# Mutating an antibody Fv against a Methylococcales rhodanese-like protein

The starting design was an antibody Fv that sat across a helix and neighbouring loops of a rhodanese-like domain-containing protein from Methylococcales.

Target sequence: MRRTNFLKAIWTVLLLAGLFTPCAGAEYKELSPTELMNVNTSTTLIVDIRRPDEWSKEGLIAHSHRLTFFNAQGHFDLPNWLSKLTQLKKTKDTAIILVCASGNRSKIVAELLSTKLTMKNISHLKGGIKSWKQQGHLTTTPDSKL

Starting design: VH: QVQLVQSGAEVKKPGSSVKVSCKASGGTISNLAISWVRQAPGQGLEWMGWILPSLDATNYAQKFQGRVIITADESSNTAYMELNSLKSEDTAVYYCAKINFSYSSSGIFSISHALDIWGQGTMVTVSS VL: DIVLTQTPLSLPVSLGDQASISCRSSQSLLHSNGNTYLHWYLQKPGQSPKLLIYKVSNRFSGVPDRFSGSGSGTDFTLKISRVEAEDLGVYFCSQLDDGIDITFGAGTKLELK

Backbone model:
């Protein structure tokens, strides 16, 4: 289970860093739902990394691009995911905002992209779709063609 | 078709730096993924890192972390690998290679992430 | 860290022989959705490496059908059904791990007896 070992390694590093509170800051930003509402979607790529069943059940934030990262077993295919991301990104300076259900998955991916891959302008939605809805914001149903 | 042409051989002293260039033709460097691989005389292949300019992403092998800098310059259509604090064991042929990172919208061909096109190599000799 | 172990390190052959080269990974190379980023390269003397097989079993453009790749999980094999003089050189397997790091096997030198 190569991907689960890598994910466990990321979790272990985050836990140890929390205990020792490293001085180096995170390379990604956590956005509130209010901050996300004010994003210019022409210069920012909102990427929803949930599974298709989650999009169907809970809806999507307007202008979101659907790009599943973790399957139902928690496994992923980072090389393939990055290739698909390059097809969505308009310029190297385009900001990326990651979204998941509760913010946990998107935080892990944001850390991976900003720290391991040195990518800039990476953010994620704190509290995910759950927090978005709790603050009264709407979601849209995915286009019906599955 | 993409072609990669590298800069010429270099002789360097220990403690100095080298910057090898990799000029692309038949494609735009910002749309490519470029990896750097070295081979010491009589030895195997050793991955150093890659750059994906479209995402502003770099990934370095742990062995070279802190010593290697990989960049790309759109205006000259050229990728660069800079290796600092050279030692005699850094004597090697340095290759750039294109990673197969493209995806057909029709889905006919799968993306391989293999190194499908290689530069001709640049010999870097580190000697006193 | 993923380690690729190639066997044998040297494989003497006669032209027309069948050749078989093993690549064993210290961990499974299976990604989600069934992808396995295990590749084979041939480096002829004085040349850059060239892609031969990608994703376990797919021949790259222009590669003769006497080359075949197989395997899954941790065990992979490159076979040459009838060795020709142009096939001589060093064969490397490589892999792409979860953190998208690339590693290579040590190489197998295919050479005449």
């Amino acid at each position: 289970m190569r991907r689960t070992n890598f994910l466990k390694a990321i979790w272990t590093v985050l836990l140890l860093a929390g205990l020792f509170t490293p001085c180096a800051g995170a390379e990604y930003k956590e956005l509130s739902p209010t901050e996300l509402m004010n994003v210019n979607t022409s210069t920012t790529l909102i990427v929803d990394i949930r599974r298709p069943d989650e999009w169907s059940k809970e809806g999507l934030i307007a202008h979101s691009h659907r790009l599943t990262f973790f399957n139902a077993q928690g496994h992923f295919d980072l090389p393939n995911w990055l290739s698909k991301l390059t097809q969505l990104k308009k310029t190297k300076d385009t900001a990326i905002i990651l979204v998941c259900a509760s913010g946990n998955r998107s935080k892990i991916v944001a850390e991976l992209l900003s720290t391991k891959l040195t990518m800039k302008n990476i953010s994620h939605l704190k509290g995910g779709i759950k927090s978005w809805k709790q603050q009264g914001h709407l979601t849209t149903t995915p286009d019906s063609k599955l | 078709q993409v072609q990669l042409v590298q800069s010429g051989a270099e002789v360097k002293k220990p403690g100095s730096s080298v910057k090898v260039s990799c000029k692309a033709s038949g494609g735009t460097i910002s749309n490519l993924a470029i990896s750097w691989v070295r081979q010491a005389p009589g030895q195997g292949l050793e991955w150093m890192g890659w750059i994906l300019p479209s995402l502003d992403a770099t990934n370095y092998a742990q062995k070279f972390q802190g010593r290697v800098i990989i960049t790309a310059d759109e205006s000259s259509n050229t990728a660069y690998m800079e290796l600092n604090s050279l030692k005699s064991e850094d004597t090697a042929v340095y290759y750039c290679a294109k990673i197969n990172f493209s995806y057909s919208s029709s889905g006919i061909f799968s993306i391989s992430h293999a190194l499908d096109i290689w530069g001709q190599g640049t010999m870097v000799t580190v000697s006193s | 860290d993923i380690v690729l172990t190639q066997t044998p390190l040297s494989l003497p052959v006669s032209l027309g022989d069948q050749a078989s080269i093993s690549c064993r990974s210290s961990q499974s190379l299976l990604h989600s959705n069934g992808n396995t980023y295990l590749h084979w390269y041939l480096q002829k003397p004085g040349q850059s490496p060239k892609l031969l097989i990608y994703k376990v079993s797919n021949r790259f453009s222009g590669v003769p059908d006497r080359f075949s790749g197989s395997g899954s999980g941790t065990d992979f094999t490159l076979k040459i059904s009838r060795v020709e003089a142009e096939d001589l050189g060093v064969y490397f397997c490589s892999q792409l791990d979860d953190g998208i790091d690339i590693t290579f096997g040590a190489g197998t030198k295919l050479e005449l007896k």

Residues are numbered sequentially along each chain. In VH, CDR-H2 lay against target Leu85, Thr86, Lys89 and the stretch from Lys116 to Met119, while CDR-H3 covered the helix between target Pro79 and Gln87. VL met the target around Asp77 and Arg3, and VL Asp101 formed a salt bridge with target Lys116. All structures and binding effects here were computed, not measured in a laboratory.

## 1. VH His113 to arginine

With arginine in place of VH His113, predicted affinity was higher than for the starting design. The CDR-H3 histidine had hydrogen-bonded to target Ser83 and the backbone of target Pro79. Arginine gave up those bonds, stayed against Pro79 and formed a salt bridge with target Asp77, which lost its hydrogen bond to VL Tyr37. Pairing a guanidinium with that carboxylate probably outweighed the losses. This candidate became the parent.

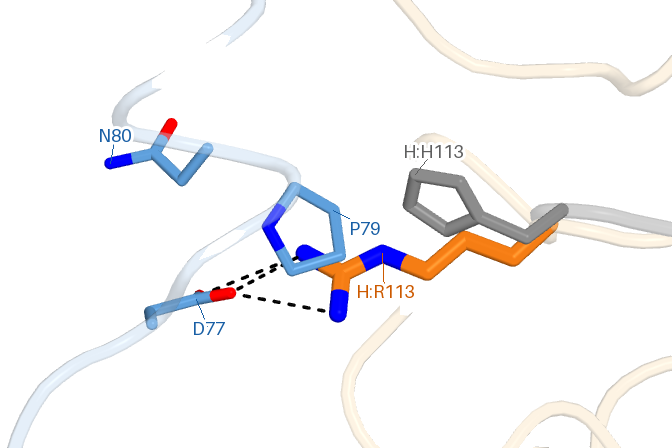
Arginine (orange) in place of VH His113 (gray, overlaid on the new pose), with target Asp77, Pro79 and Asn80 in blue. Throughout, dashed lines are the polar contacts of just the one model drawn; the description keeps to bonds found in a majority of the models.

## 2. VH Arg113 to aspartate

The candidate with aspartate in place of VH Arg113 was predicted to perform worse than the parent. The salt bridge to target Asp77 and the packing against target Pro79 disappeared, leaving the aspartate without a lasting partner, and the pose moved. A short, acidic side chain was presumably a poor match for Asp77.

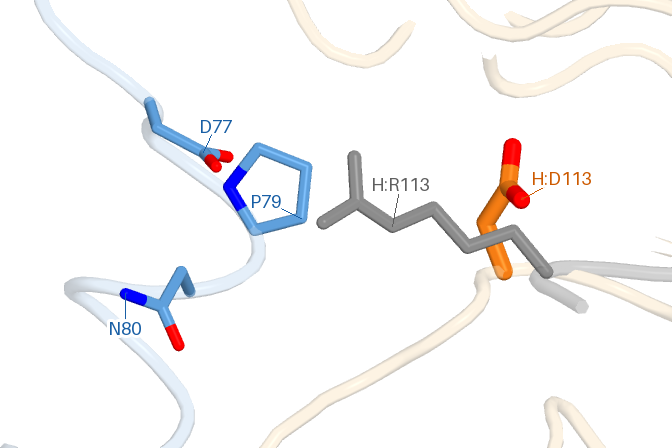
Aspartate in place of VH Arg113, with target Asp77, Pro79 and Asn80.

## 3. VL Asn33 to tyrosine

The binder bearing tyrosine in place of VL Asn33 performed like the parent in the predictions. This CDR-L1 position traded a hydrogen bond to target Asp77 for packing against it, while VH Arg113 gained a hydrogen bond to target Asn80. The changes may have balanced out, and the mutation was not kept.

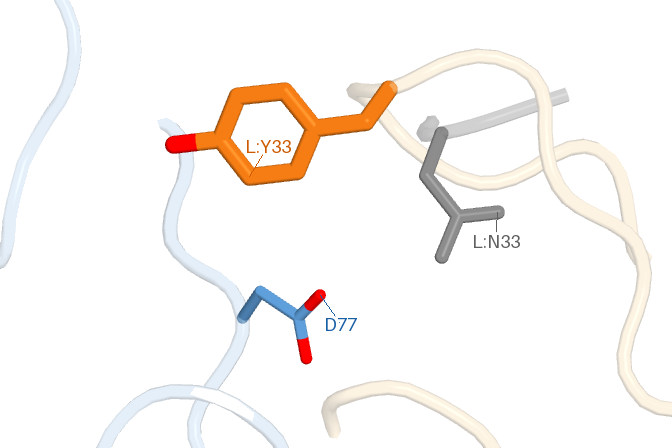
Tyrosine in place of VL Asn33, with target Asp77.

## 4. VH Leu55 to asparagine

Asparagine in place of VH Leu55 appeared to impair modelled binding. The CDR-H2 leucine had nestled among target Leu82, Leu85, Thr86 and Lys89. Asparagine instead hydrogen-bonded to Thr86, Lys89 and the Leu82 backbone, and touched target Met119. Burying an amide means stripping away its water, so these bonds probably could not repay the lost hydrophobic packing.

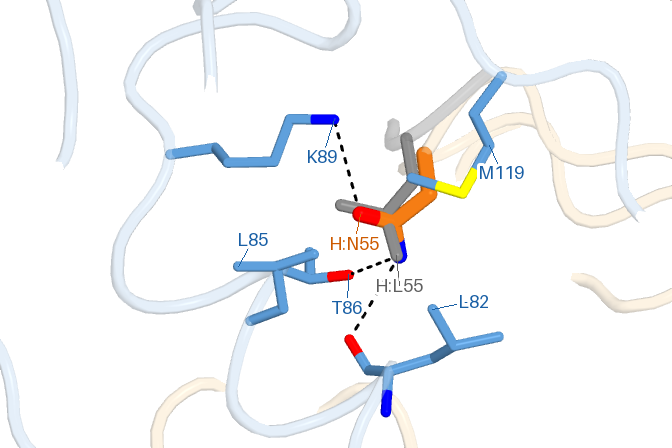
Asparagine in place of VH Leu55, with target Leu82, Leu85, Thr86, Lys89 and Met119.

## 5. VH Phe101 to leucine and VH Ile111 to threonine

With leucine in place of VH Phe101 and threonine in place of VH Ile111, predicted affinity was similar to the parent's. The phenylalanine had rested on target Pro79, which leucine only grazed, and neither residue at VH position 111 held a steady target contact. Neither CDR-H3 mutation was carried forward.

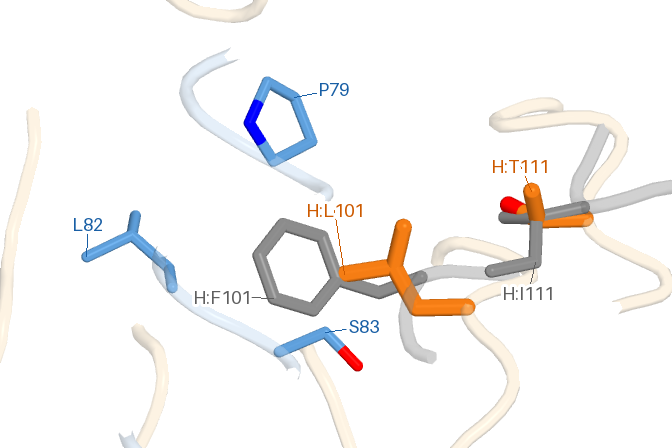
Leucine in place of VH Phe101 and threonine in place of VH Ile111, with target Pro79, Leu82 and Ser83.

## 6. VH Phe101 to leucine and VL Asp98 to leucine

The candidate with leucine in place of both VH Phe101 and VL Asp98 was predicted to do worse than the parent. VH position 101 exchanged its packing against target Pro79 for a backbone hydrogen bond to target Ser83. In CDR-L3, where aspartate had only skimmed the target, VL Leu98 settled against Pro79. The contacts did not reveal which mutation caused the decline.

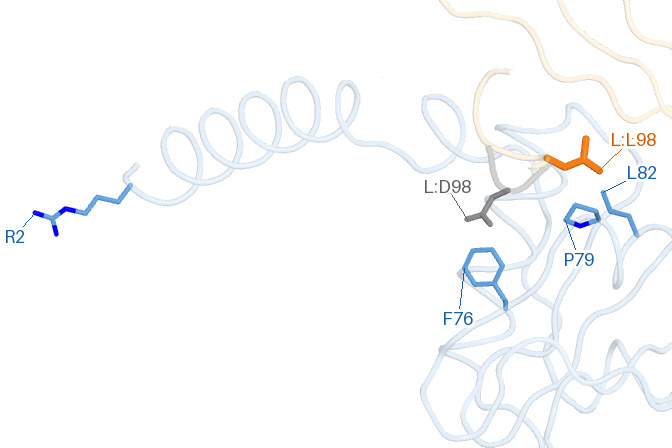
Leucine in place of VL Asp98, with target Arg2, Phe76, Pro79 and Leu82.

## 7. VH Leu52 to threonine and VH Asp56 to lysine

The binder bearing threonine in place of VH Leu52 and lysine in place of VH Asp56 fell far short of the parent in the predictions. In the parent's CDR-H2, Leu52 had touched target Leu82 and Thr86, and Asp56 had lain against target Lys92. The candidate could not be placed reliably on the target. Lost hydrophobic contact and repulsion between lysines were both plausible causes, but neither was isolated.

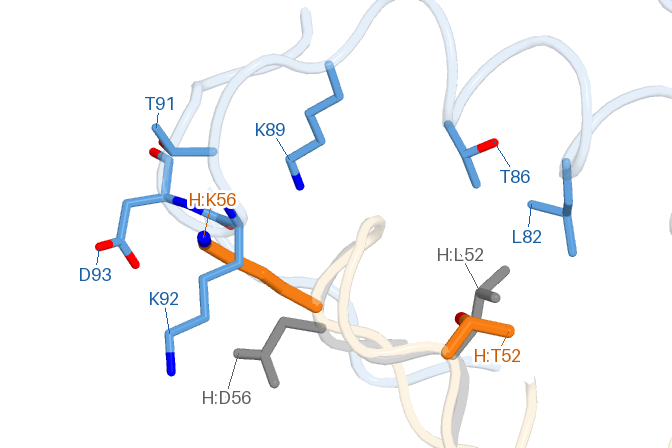
Threonine in place of VH Leu52 and lysine in place of VH Asp56, overlaid on the parent's pose, with target Leu82, Thr86 and Lys92.

## 8. VH Tyr103 to proline and VL Asp97 to lysine

Proline in place of VH Tyr103, together with lysine in place of VL Asp97, appeared to improve modelled binding. In CDR-H3, proline sat against target Ser83, which tyrosine had only brushed. In CDR-L3, a salt bridge to target Arg2 gave way to a lysine near target Arg3, a like-charge pairing that did not explain the gain. Neither mutation could be credited alone, and both passed into the new parent.

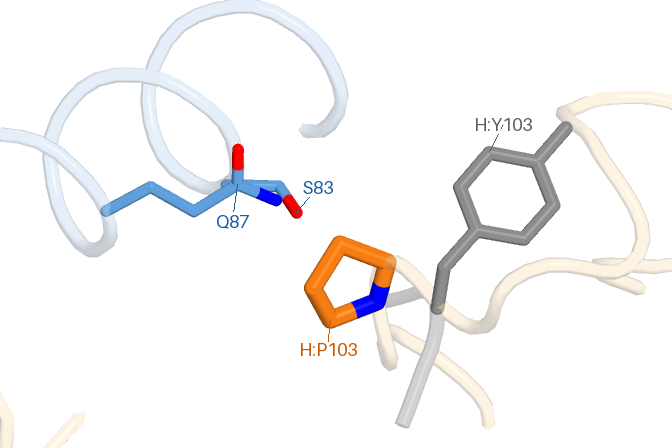
Proline in place of VH Tyr103, with target Ser83 and Gln87.

## 9. VH Leu55 to proline

With proline in place of VH Leu55, predicted affinity was lower than the parent's. Leucine had contacted target Leu82, Leu85, Thr86, Lys89 and Met119, whereas proline kept only glancing contact with the last three. VH Thr58 also lost its hydrogen bond to target Thr118. Although nonpolar, proline was probably too short to fill this site.

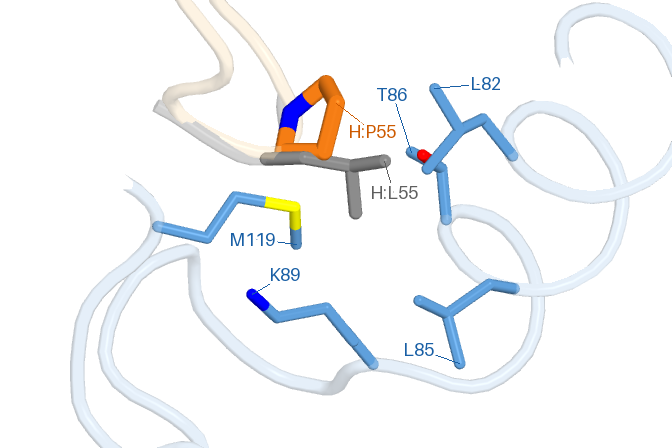
Proline in place of VH Leu55, with target Leu82, Leu85, Thr86, Lys89 and Met119.

## 10. VH Ala57 to phenylalanine and VH Thr58 to leucine

The candidate with phenylalanine in place of VH Ala57 and leucine in place of VH Thr58 was predicted to perform far worse than the parent. The alanine had sat against target Met119, while the threonine had hydrogen-bonded to target Thr118 and, backbone to backbone, to target Leu117. No trustworthy pose emerged, perhaps because this close-fitting part of CDR-H2 had little room for added bulk.

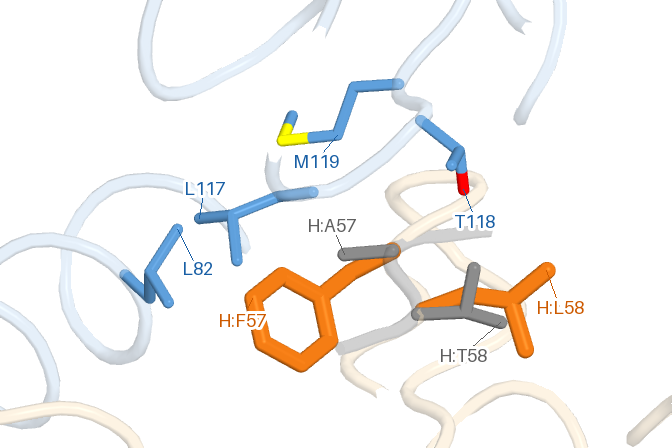
Phenylalanine in place of VH Ala57 and leucine in place of VH Thr58, with target Leu82, Leu117, Thr118 and Met119.

## 11. VH Arg113 to lysine

The binder bearing lysine in place of VH Arg113 underperformed the parent in the predictions. Lysine preserved both the salt bridge to target Asp77 and the contact with target Pro79, although VL Asp101 lost its salt bridge to target Lys116. The local contacts did not explain the drop, but arginine's flat guanidinium may have offered a geometry that charge alone could not.

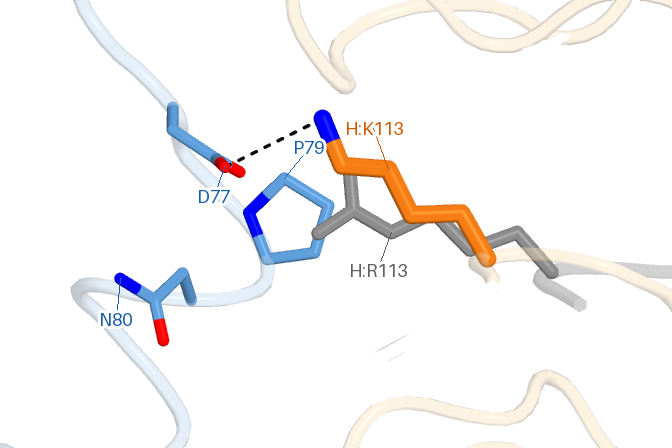
Lysine in place of VH Arg113, with target Asp77, Pro79 and Asn80.

## 12. VH Leu55 to arginine

Arginine in place of VH Leu55 appeared to impair modelled binding severely. It reached target Leu85, Lys89, Ile96 and Met119 but lost leucine's contacts with target Leu82 and Thr86, and the Fv shifted. Bringing a positive charge into a largely nonpolar site beside Lys89 was the likely cost.

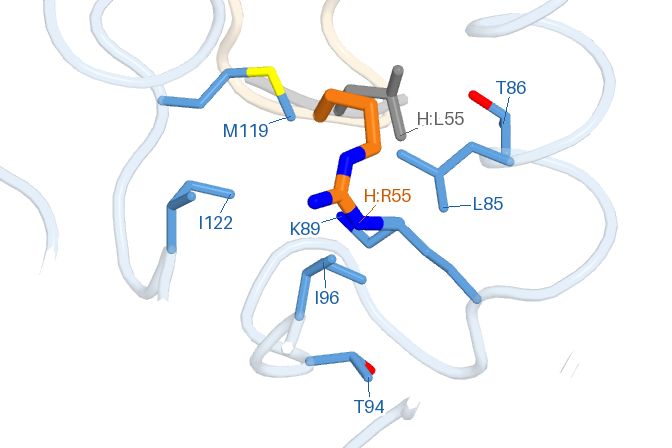
Arginine in place of VH Leu55, with target Leu85, Lys89, Ile96 and Met119.

## 13. VH Thr58 to tryptophan

With tryptophan in place of VH Thr58, predicted affinity was far lower than the parent's. Threonine had hydrogen-bonded to target Leu117 and Thr118, and the candidate had no dependable pose to compare. As with candidate 10, a larger side chain lacking the hydroxyl may have disrupted the close approach of the backbones.

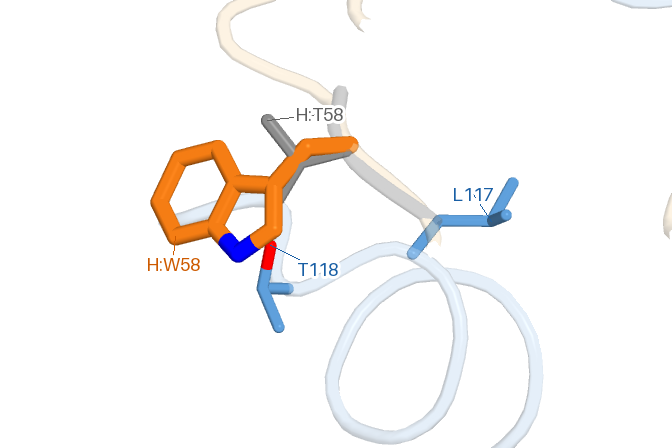
Tryptophan in place of VH Thr58, with target Leu117 and Thr118.

## 14. VH Phe101 to leucine

The candidate with only leucine in place of VH Phe101 was predicted to fare worse than the parent. The position lost its hold on target Pro79, and VH Leu55 lost contact with target Met119. The ring's reach probably helped here, though the neutral result of candidate 5 suggested that its value depended on the surrounding sequence.

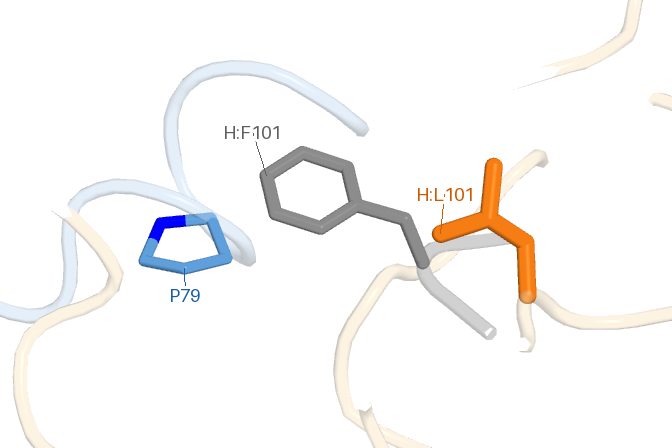
Leucine in place of VH Phe101, with target Pro79.

## 15. VL Asn33 to tyrosine

The binder bearing tyrosine in place of VL Asn33 underperformed the current parent in the predictions. The hydrogen bond to target Asp77 was lost, and tyrosine merely grazed target Asn71. VL Asp101 also lost its salt bridge to target Lys116. Unlike in candidate 3, the ring did not settle on Asp77, which may explain the different outcome.

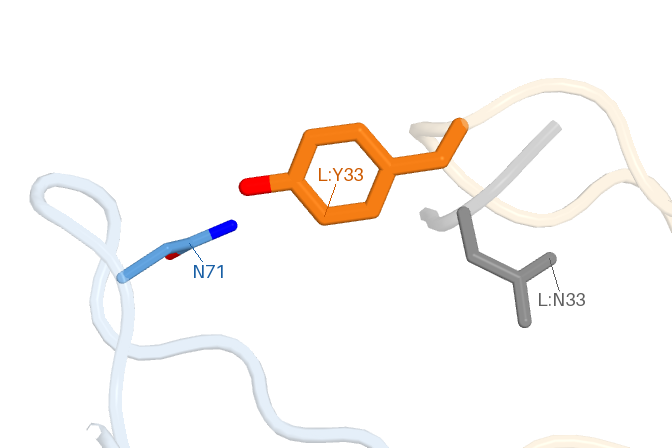
Tyrosine in place of VL Asn33, with the parent overlaid on the new pose and target Asn71 shown.

## 16. VH Pro103 to alanine

Alanine in place of VH Pro103 appeared to have little effect on modelled binding. Proline's packing against target Ser83 gave way to faint contact with target Ser83 and Gln87, suggesting that the proline ring was not essential. The parent was retained.

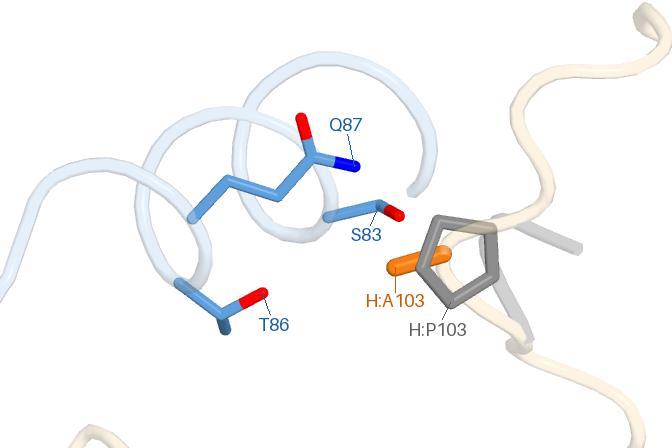
Alanine in place of VH Pro103, with target Ser83, Thr86 and Gln87.

## The final design and what the target wants

The best predicted design was candidate 8, which had a confidently modelled interface. It carried arginine in place of VH His113, proline in place of VH Tyr103 and lysine in place of VL Asp97.

Final design: VH: QVQLVQSGAEVKKPGSSVKVSCKASGGTISNLAISWVRQAPGQGLEWMGWILPSLDATNYAQKFQGRVIITADESSNTAYMELNSLKSEDTAVYYCAKINFSPSSSGIFSISRALDIWGQGTMVTVSS VL: DIVLTQTPLSLPVSLGDQASISCRSSQSLLHSNGNTYLHWYLQKPGQSPKLLIYKVSNRFSGVPDRFSGSGSGTDFTLKISRVEAEDLGVYFCSQLKDGIDITFGAGTKLELK

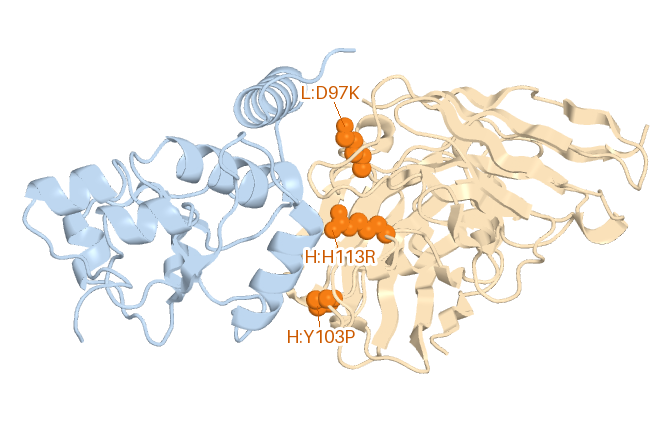
The final complex, with the target pale blue, the binder pale orange and side chains that differ from the start as orange spheres.

The predictions favored arginine at VH 113, paired with target Asp77 and resting on target Pro79. Asparagine at VL 33 and phenylalanine at VH 101 supported that patch in the final design, while VH 103 accepted either proline or alanine. In CDR-H2, the predictions favored a hydrophobic leucine at VH 55, among target Leu82, Leu85 and Met119, and a small, hydrogen-bonding threonine at VH 58, beside target Leu117 and Thr118.

They argued against aspartate or even lysine at VH 113, against polar, positive or proline residues at VH 55, and against bulk at VH 58. They also favored keeping VH Leu52, Asp56 and Ala57, although those were only ever mutated alongside another residue.